Student: How does a minibinder grip a site that mixes exposed strand backbone, greasy side chains and an acidic loop? The target is SEC14-like protein 4 from Rhipicephalinae, possibly just one domain.

Target sequence: MVGPDGDPQCRHKVNYGGRFEEPESCSLFDEKDARQQTIGRRERWELPINVVMPGALLIWRFQTNAGDVAFGLRMLSGRSLVPVQRLKACSQTPQEGSWQCDAPGTYVLEFDNTYSWLNGKTLAYVVNVLAPEEIS

Starting binder: MLKKLYNLILTVRDKKGKEYIHTIHYPESPENRKLEKKSKKELKEVGRKVLEIIHKGQEFEILDAELEWTLVN

Backbone model:
């Protein structure tokens, strides 16, 4: 049994309770409201979000079960807002981000695993849109 | 034509003591170009205002704020 006491993470306890203070890395997969999506090797998954009110705040949180994924944000029309970029730590810590939507439309979160020849990824995610009146 | 995309990268500690990263993206505009002139303390305050909305009433601490930008179409 690996037991909480017998592995390298226990030997690495120079960081006070770090080995037992990491519910965040497990918490998104354990969160009641988080959804999950498998993204196969060499695949891309897109999540369209319809935004009706200009000035809304688009908020996302996501985490992979293992390995990394590339993330970006674009308009459905194809215009890139956040260029796709690999996030090497996204399995270790939930990744959060936000975008203030100046225009209504369909915003597409892109999760790109096309660079990965051998490994699929499972993504836990939460996406919210806050109306402009909720922001001010 | 290329424009800047500002990424305000916040290192945050929640009420449970866990650290995480939150990145706020700002497209280039006259208002957002002002971010380039802000001190780290001021960038933390910009980030705090956004996180207070997102985390409504929850306690958190912003440990660091870094501003980056890239060129986008």
């Amino acid at each position: 049994m690996v037991g909480p006491d017998g592995d390298p993470q226990c030997r690495h306890k120079v960081n006070y309770g770090g080995r037992f203070e990491e519910p965040e890395s497990c918490s998104l997969f354990d969160e009641k409201d988080a959804r999950q999506q498998t993204i196969g090797r060499r695949e891309r998954w897109e999540l369209p979000i319809n935004v009706v009110m200009p000035g809304a705040l688009l908020i996302w949180r996501f985490q992979t079960n293992a390995g990394d994924v590339a993330f970006g944000l674009r308009m459905l029309s194809g215009r890139s807002l956040v260029p796709v970029q690999r996030l090497k730590a996204c399995s270790q810590t939930p990744q959060e981000g936000s975008w203030q939507c100046d225009a209504p439309g369909t915003y597409v979160l892109e999760f790109d695993n096309t660079y990965s020849w051998l490994n699929g990824k499972t993504l836990a995610y939460v996406v919210n849109v806050l109306a402009p009146e909720e922001i001010s | 034509m290329l424009k800047k995309l500002y990424n305000l990268i916040l290192t945050v500690r929640d009420k449970k003591g866990k650290e995480y990263i939150h990145t706020i993206h700002y497209p280039e505009s006259p208002e957002n170009r002002k971010l380039e002139k802000k001190s780290k303390k001021e960038l933390k305050e910009v980030g705090r205002k956004v996180l207070e909305i997102i985390h409504k009433g929850q306690e958190f601490e912003i440990l660091d704020a870094e501003l980056e930008w890239t060129l986008v179409n």

Tutor: Such a surface calls for both hydrogen bonds and nonpolar packing. The starting binder lays its second strand along a target strand, while its second helix covers a hydrophobic patch. Every structure and outcome here is computed, not measured. Each variant is compared with the template, the best design so far.

Student: Binder Thr23, in the second strand, pairs its backbone with target Ser98. What does Thr23 to Asn do?

Tutor: Predicted binding is weaker. The backbone now pairs with target Glu96 too, and binder Lys18 reaches target Ser25, so contacts don't explain the loss. Asparagine's lower strand preference might.

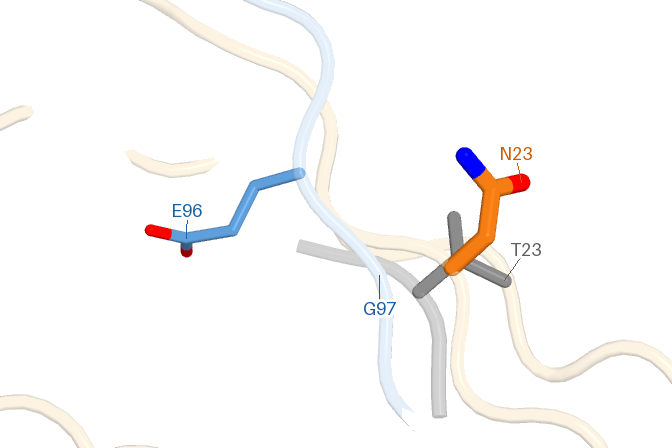
Thr23 to Asn, with the old side chain gray, the new orange, and target Glu96 and Gly97 blue. Dashes in these pictures mark polar contacts in a single prediction; only those that persist from model to model count as bonds in the text.

Student: Ile54, in the binder's second helix, rests on target Leu57 and Ile59. What about Ile54 to Met?

Tutor: That variant is a poorer predicted binder. Methionine keeps only Ile59, suggesting that a flexible chain fits this patch less well.

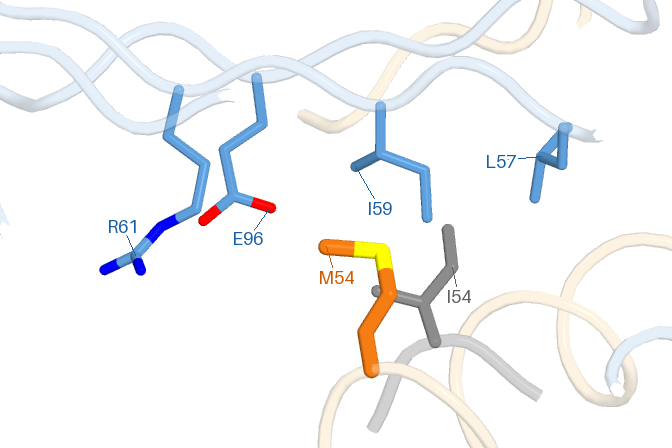
Ile54 to Met near target Leu57, Ile59, Arg61 and Glu96.

Student: And Thr23 to Ser, back at the pairing with target Ser98?

Tutor: It is predicted to bind more weakly. The binder shifts, and serine only grazes the target strand. Threonine's branching probably helps keep the backbone extended.

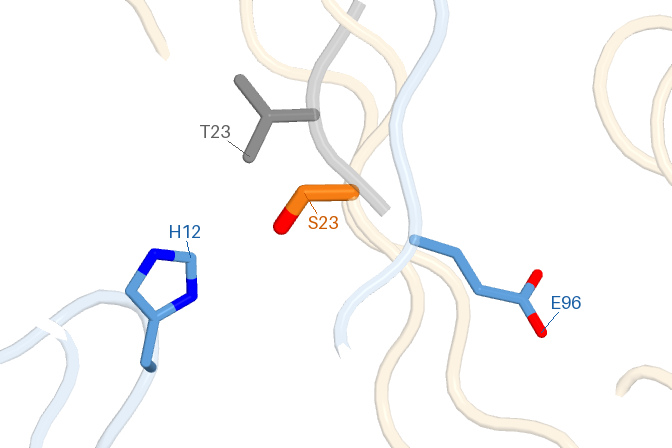
Thr23 to Ser near target His12 and Glu96.

Student: Suppose Thr23 to Met comes with Lys18 to Gly. That lysine hydrogen-bonds to the backbone of target Glu21.

Tutor: Predicted binding is about the same. In a shifted pose, glycine has no lasting contact, while methionine keeps the pairing and meets target Val14 and Tyr16. Gain and loss may cancel.

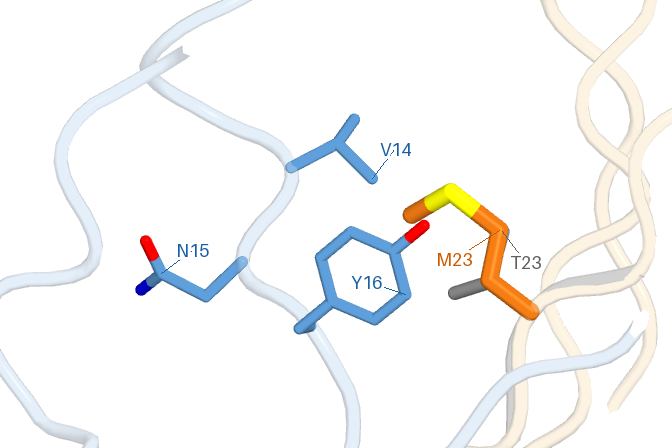
Thr23 to Met near target Val14, Asn15 and Tyr16, with the old binder overlaid on the new pose.

Student: Asp14, in the binder's first strand, has no steady partner. What happens with Asp14 to Asn?

Tutor: Predicted binding is stronger, and this becomes the template. Asparagine merely brushes target Cys26, so the benefit may come from removing a negative charge near the acidic loop.

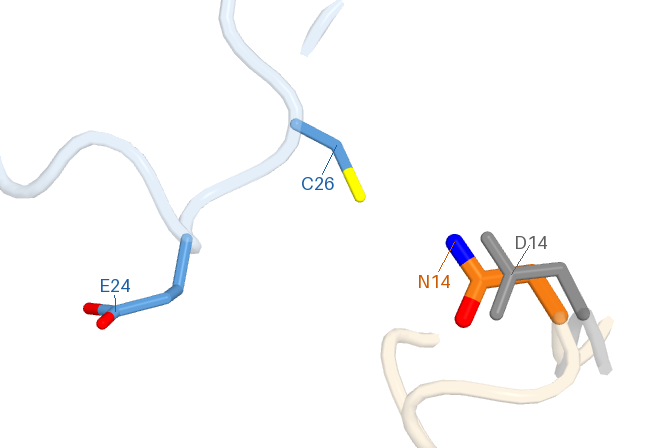
Asp14 to Asn near target Glu24 and Cys26.

Student: Binder His25 sits against target Trp60, Val82 and Trp99 and pairs with Ser98. His55, in a binder loop, grazes target Glu96. What about His25 to Phe with His55 to Arg?

Tutor: The prediction hardly moves, so neither is kept. Phenylalanine preserves the contacts. Arginine forms salt bridges with target Glu22 and Glu96 but approaches target Arg61, whose like charge may offset them.

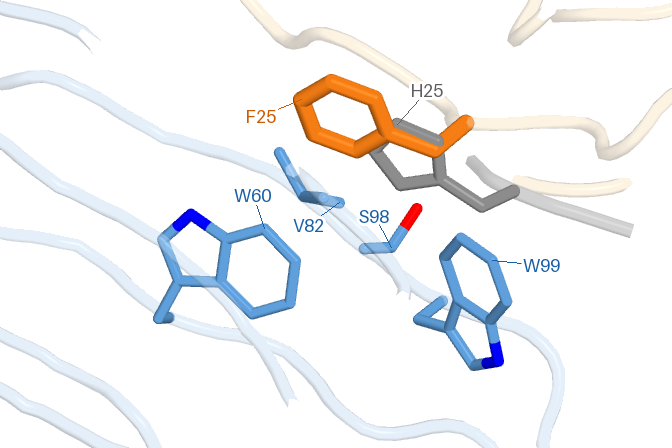
His25 to Phe among target Trp60, Val82, Ser98 and Trp99.

Student: Binder Ile24 skims target Ser98, and binder Pro27 lies on target Trp99. How does Ile24 to Tyr plus Pro27 to Asn fare?

Tutor: It is less likely to bind, by the model. Tyrosine hydrogen-bonds to target Gln100 and asparagine still meets Trp99, but binder His25 loses its backbone pairing. That may be the cost, and either edit could cause it.

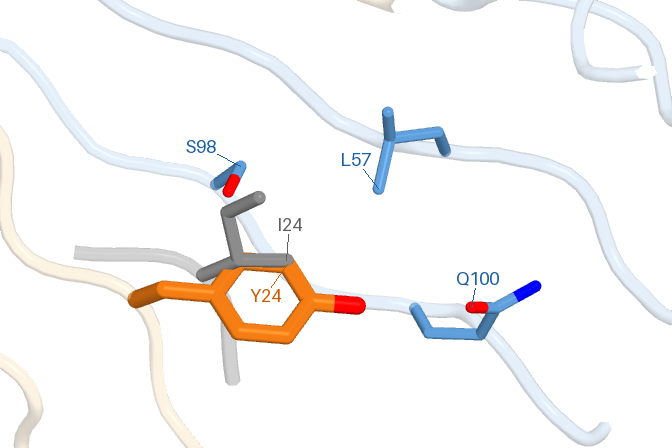
Ile24 to Tyr near target Leu57, Ser98 and Gln100.

Student: What about Asn14 to Ser, where asparagine brushes target Cys26?

Tutor: Predicted binding is comparable, and asparagine stays. Serine meets target Glu22, as do the backbones of binder Lys15 and Lys16, yet the added contacts bring no evident benefit.

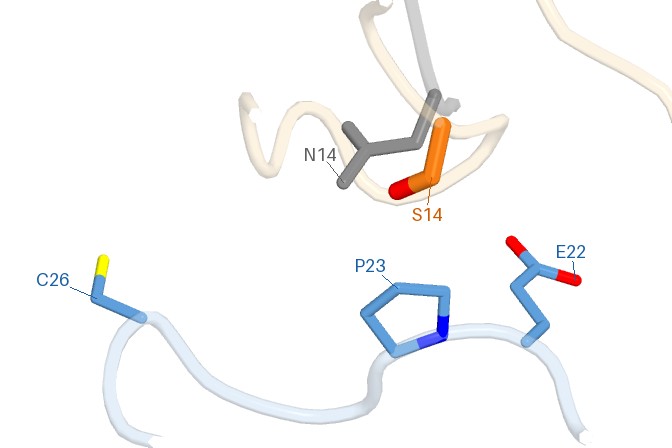
Asn14 to Ser near target Glu22, Pro23 and Cys26.

Student: Binder His22 lies over target Gly97 and hydrogen-bonds to the flanking Glu96 and Ser98. What does His22 to Tyr do?

Tutor: The variant is far less likely to bind, by the model, and cannot be placed reliably. Presumably the larger ring cannot reproduce histidine's fit and bonding geometry.

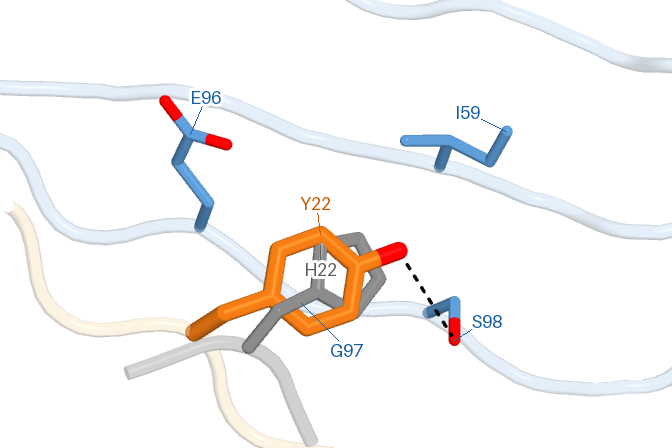
His22 to Tyr near target Ile59, Glu96, Gly97 and Ser98.

Student: And His55 to Asn, given that histidine's light touch on target Glu96?

Tutor: It is predicted to bind more weakly. Asparagine finds no stable partner, though so small a lost contact explains little.

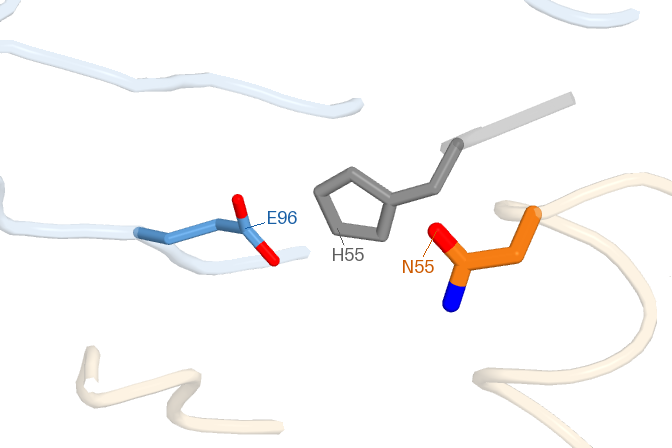
His55 to Asn near target Glu96.

Student: What about Ile24 to Val, where isoleucine skims target Ser98?

Tutor: Predicted binding is essentially unchanged, and the template stands. Valine skims the same residue, so the extra methyl group seems dispensable.

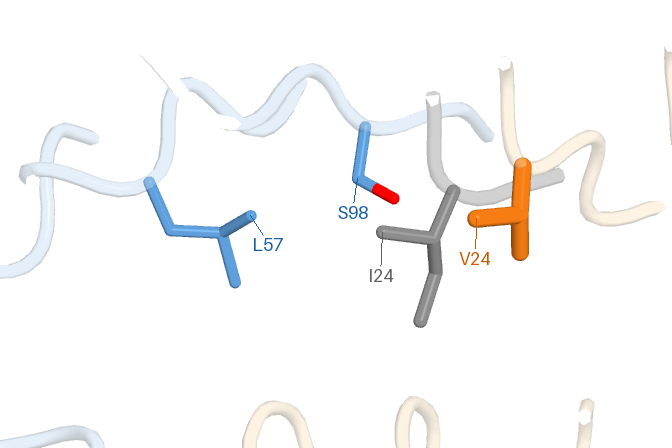
Ile24 to Val near target Leu57 and Ser98.

Student: And His25 to Ile, at the contact with the target's two tryptophans and Val82?

Tutor: That is a much poorer predicted binder. The pose moves, and although target Trp60 and Val82 stay in reach, this position loses Trp99 and the Ser98 pairing. The cluster seems to prefer a flat ring.

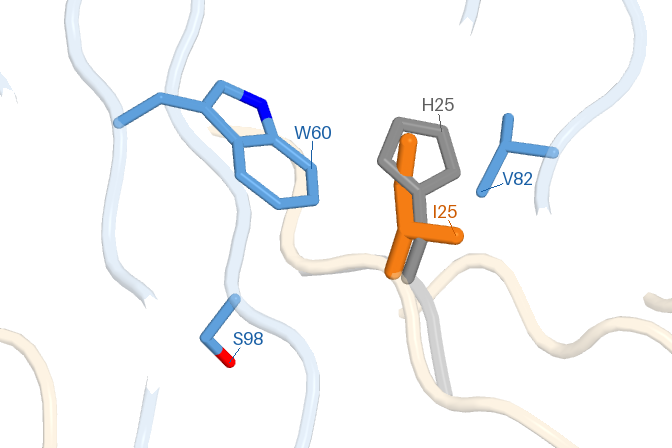
His25 to Ile near target Trp60, Val82 and Ser98, with the old binder overlaid on the new pose.

Student: Binder His22 bridges target Glu96 and Ser98, while Val50, in the binder's second helix, has no regular contact. What about His22 to Lys with Val50 to Ile?

Tutor: Predicted binding is far weaker, with no trustworthy arrangement of the complex. The tyrosine variant makes losing histidine the likelier cause, but these edits aren't separated.

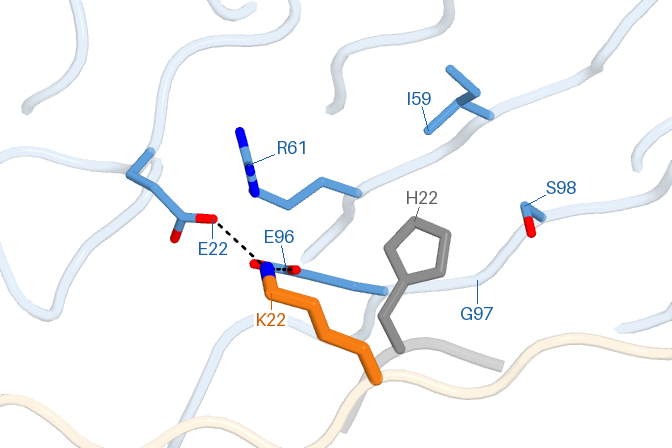
His22 to Lys near target Arg61, Glu96, Gly97 and Ser98.

Student: Tyr20, in the binder's second strand, leans on target Glu96. What follows from Tyr20 to Asp?

Tutor: It is predicted to bind much more weakly. The binder shifts, and aspartate hydrogen-bonds to target Thr93 but sits close to Glu96. Repulsion and lost ring packing probably both contribute.

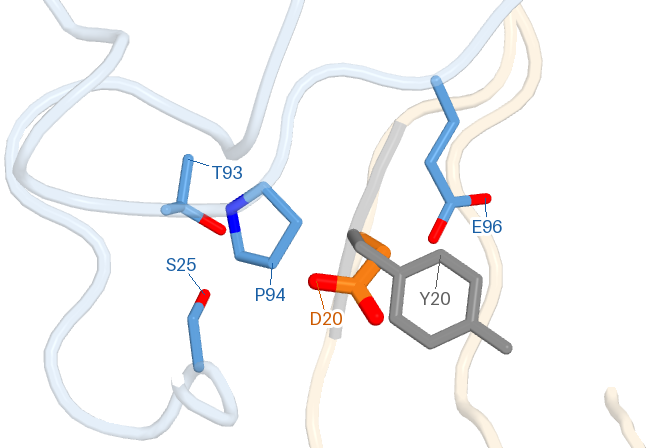
Tyr20 to Asp near target Thr93 and Glu96, with the old binder overlaid on the new pose.

Student: On that binder strand, Tyr26 has no steady contact and Ile21 just reaches target Glu96. What about Ile21 to Leu with Tyr26 to Phe?

Tutor: The pair gives a poorer predicted binder. The contacts are unchanged and offer no explanation.

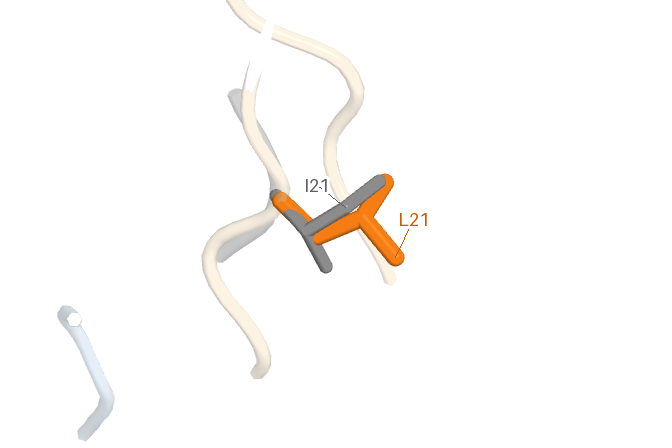
Ile21 to Leu, with no target residue close enough to draw.

Student: Suppose His25 to Phe, against the target's tryptophans, comes with Lys56 to Gln, at a loop position with no partner.

Tutor: This variant is predicted to bind more tightly, and both edits enter the template. Phenylalanine retains the packing and pairing, glutamine grazes target Leu130, and binder Lys15 meets target Glu22. A greasier ring may suit the cluster, but neither edit appears alone, so credit is uncertain.

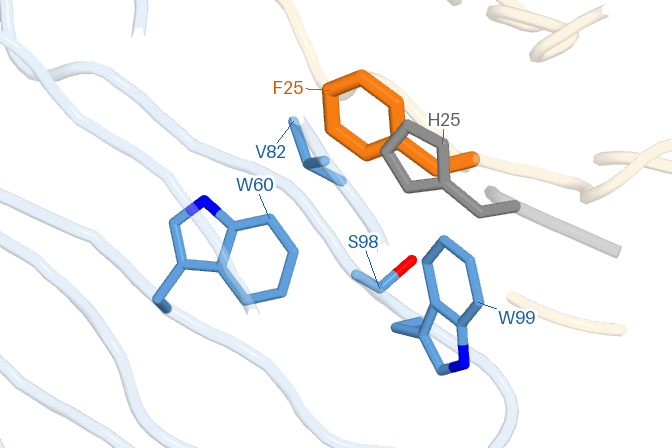
His25 to Phe among target Trp60, Val82, Ser98 and Trp99.

Student: Binder Ile54 now covers target Phe20, Leu57 and Ile59, and binder Ile21 still grazes target Glu96. What about Ile21 to Tyr with Ile54 to Leu?

Tutor: Predicted binding is much weaker. Tyrosine adds no contact, leucine misses Leu57, and binder Lys15 leaves target Glu22. Methionine also missed Leu57, hinting that shape at position 54 matters, though tyrosine may share the blame.

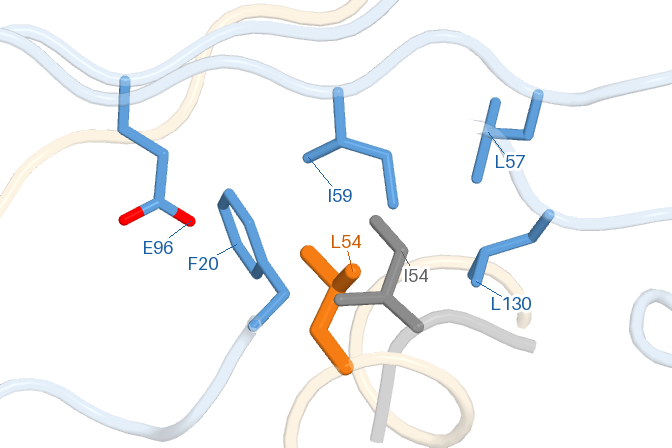
Ile54 to Leu near target Phe20, Leu57 and Ile59.

Student: Binder Lys18 now lightly touches target Ser25 and Cys26. What does Lys18 to Phe do?

Tutor: It gives a better predicted binder, which becomes the template. The ring lies along the target loop from Pro23 to Cys26. Binder Lys15 loses its contact, but binder Ile54 and His55 gain hydrogen bonds to the backbone of target Phe20. The broad ring may help seat that loop.

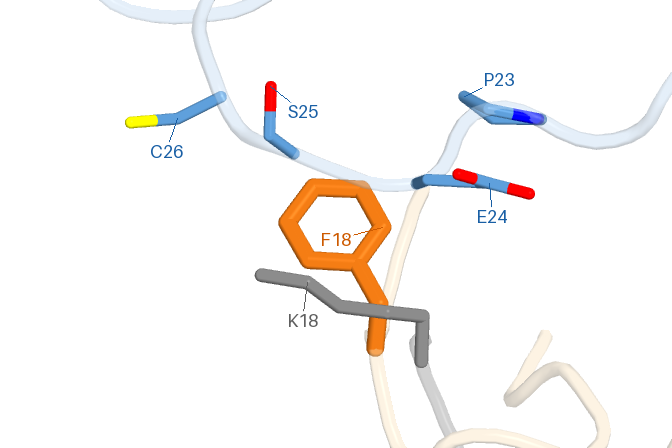
Lys18 to Phe beside target Pro23, Glu24, Ser25 and Cys26.

Student: And Phe18 to Tyr, on that same stretch of loop?

Tutor: By the model, it is less likely to bind. Binder Ile21 gains backbone bonds, but the ring loses target Pro23, and binder Lys16 loses its salt bridge to target Glu24. Accommodating the hydroxyl may displace the ring.

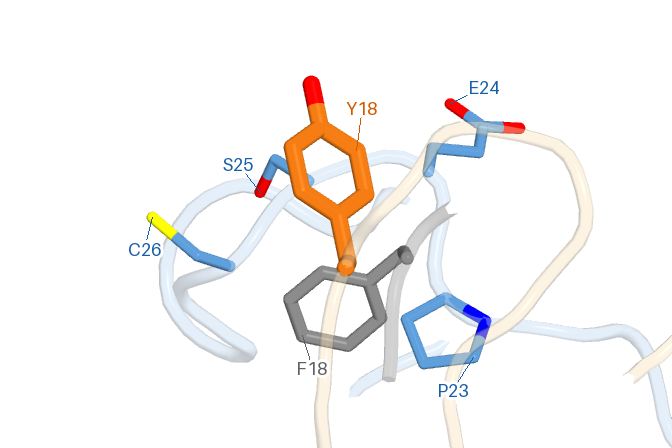
Phe18 to Tyr beside target Pro23, Glu24, Ser25 and Cys26.

Student: Which design comes out best overall?

Tutor: The one carrying Asp14 to Asn, Lys18 to Phe, His25 to Phe and Lys56 to Gln. Its predicted binding is far stronger than the starting binder's, and its interface is modelled with confidence.

Final binder: MLKKLYNLILTVRNKKGFEYIHTIFYPESPENRKLEKKSKKELKEVGRKVLEIIHQGQEFEILDAELEWTLVN

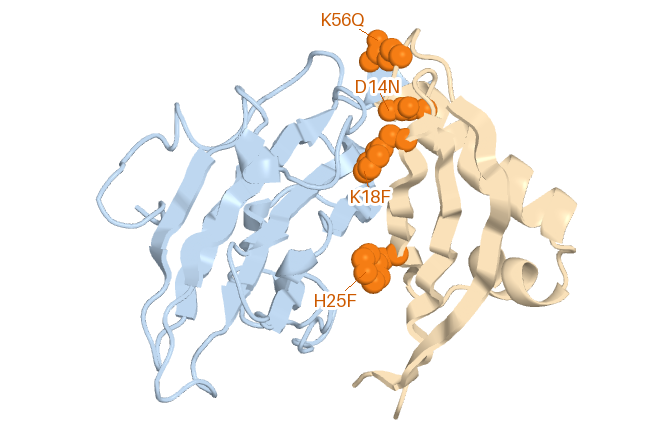
The final complex, with the target pale blue, the binder pale orange and the changed side chains as orange spheres.

Student: So what does this target want from a binder?

Tutor: The predictions favor a strand paired with target Glu96 and Ser98, with histidine at binder position 22 for side-chain hydrogen bonds and a strand-friendly residue such as threonine at 23. They favor rings on either side: binder Phe18 along the acidic loop, binder Tyr20 against target Pro23 and Glu96, and binder Phe25 against target Trp60, Val82 and Trp99. Binder Ile54 suits the patch of target Phe20, Leu57 and Ile59, and a neutral residue suits binder position 14.

On the binder, they argue against aspartate at 14 or 20, replacing His22 or Ile54, serine or asparagine at 23, isoleucine at 25, asparagine at 55, and adding a hydroxyl to Phe18.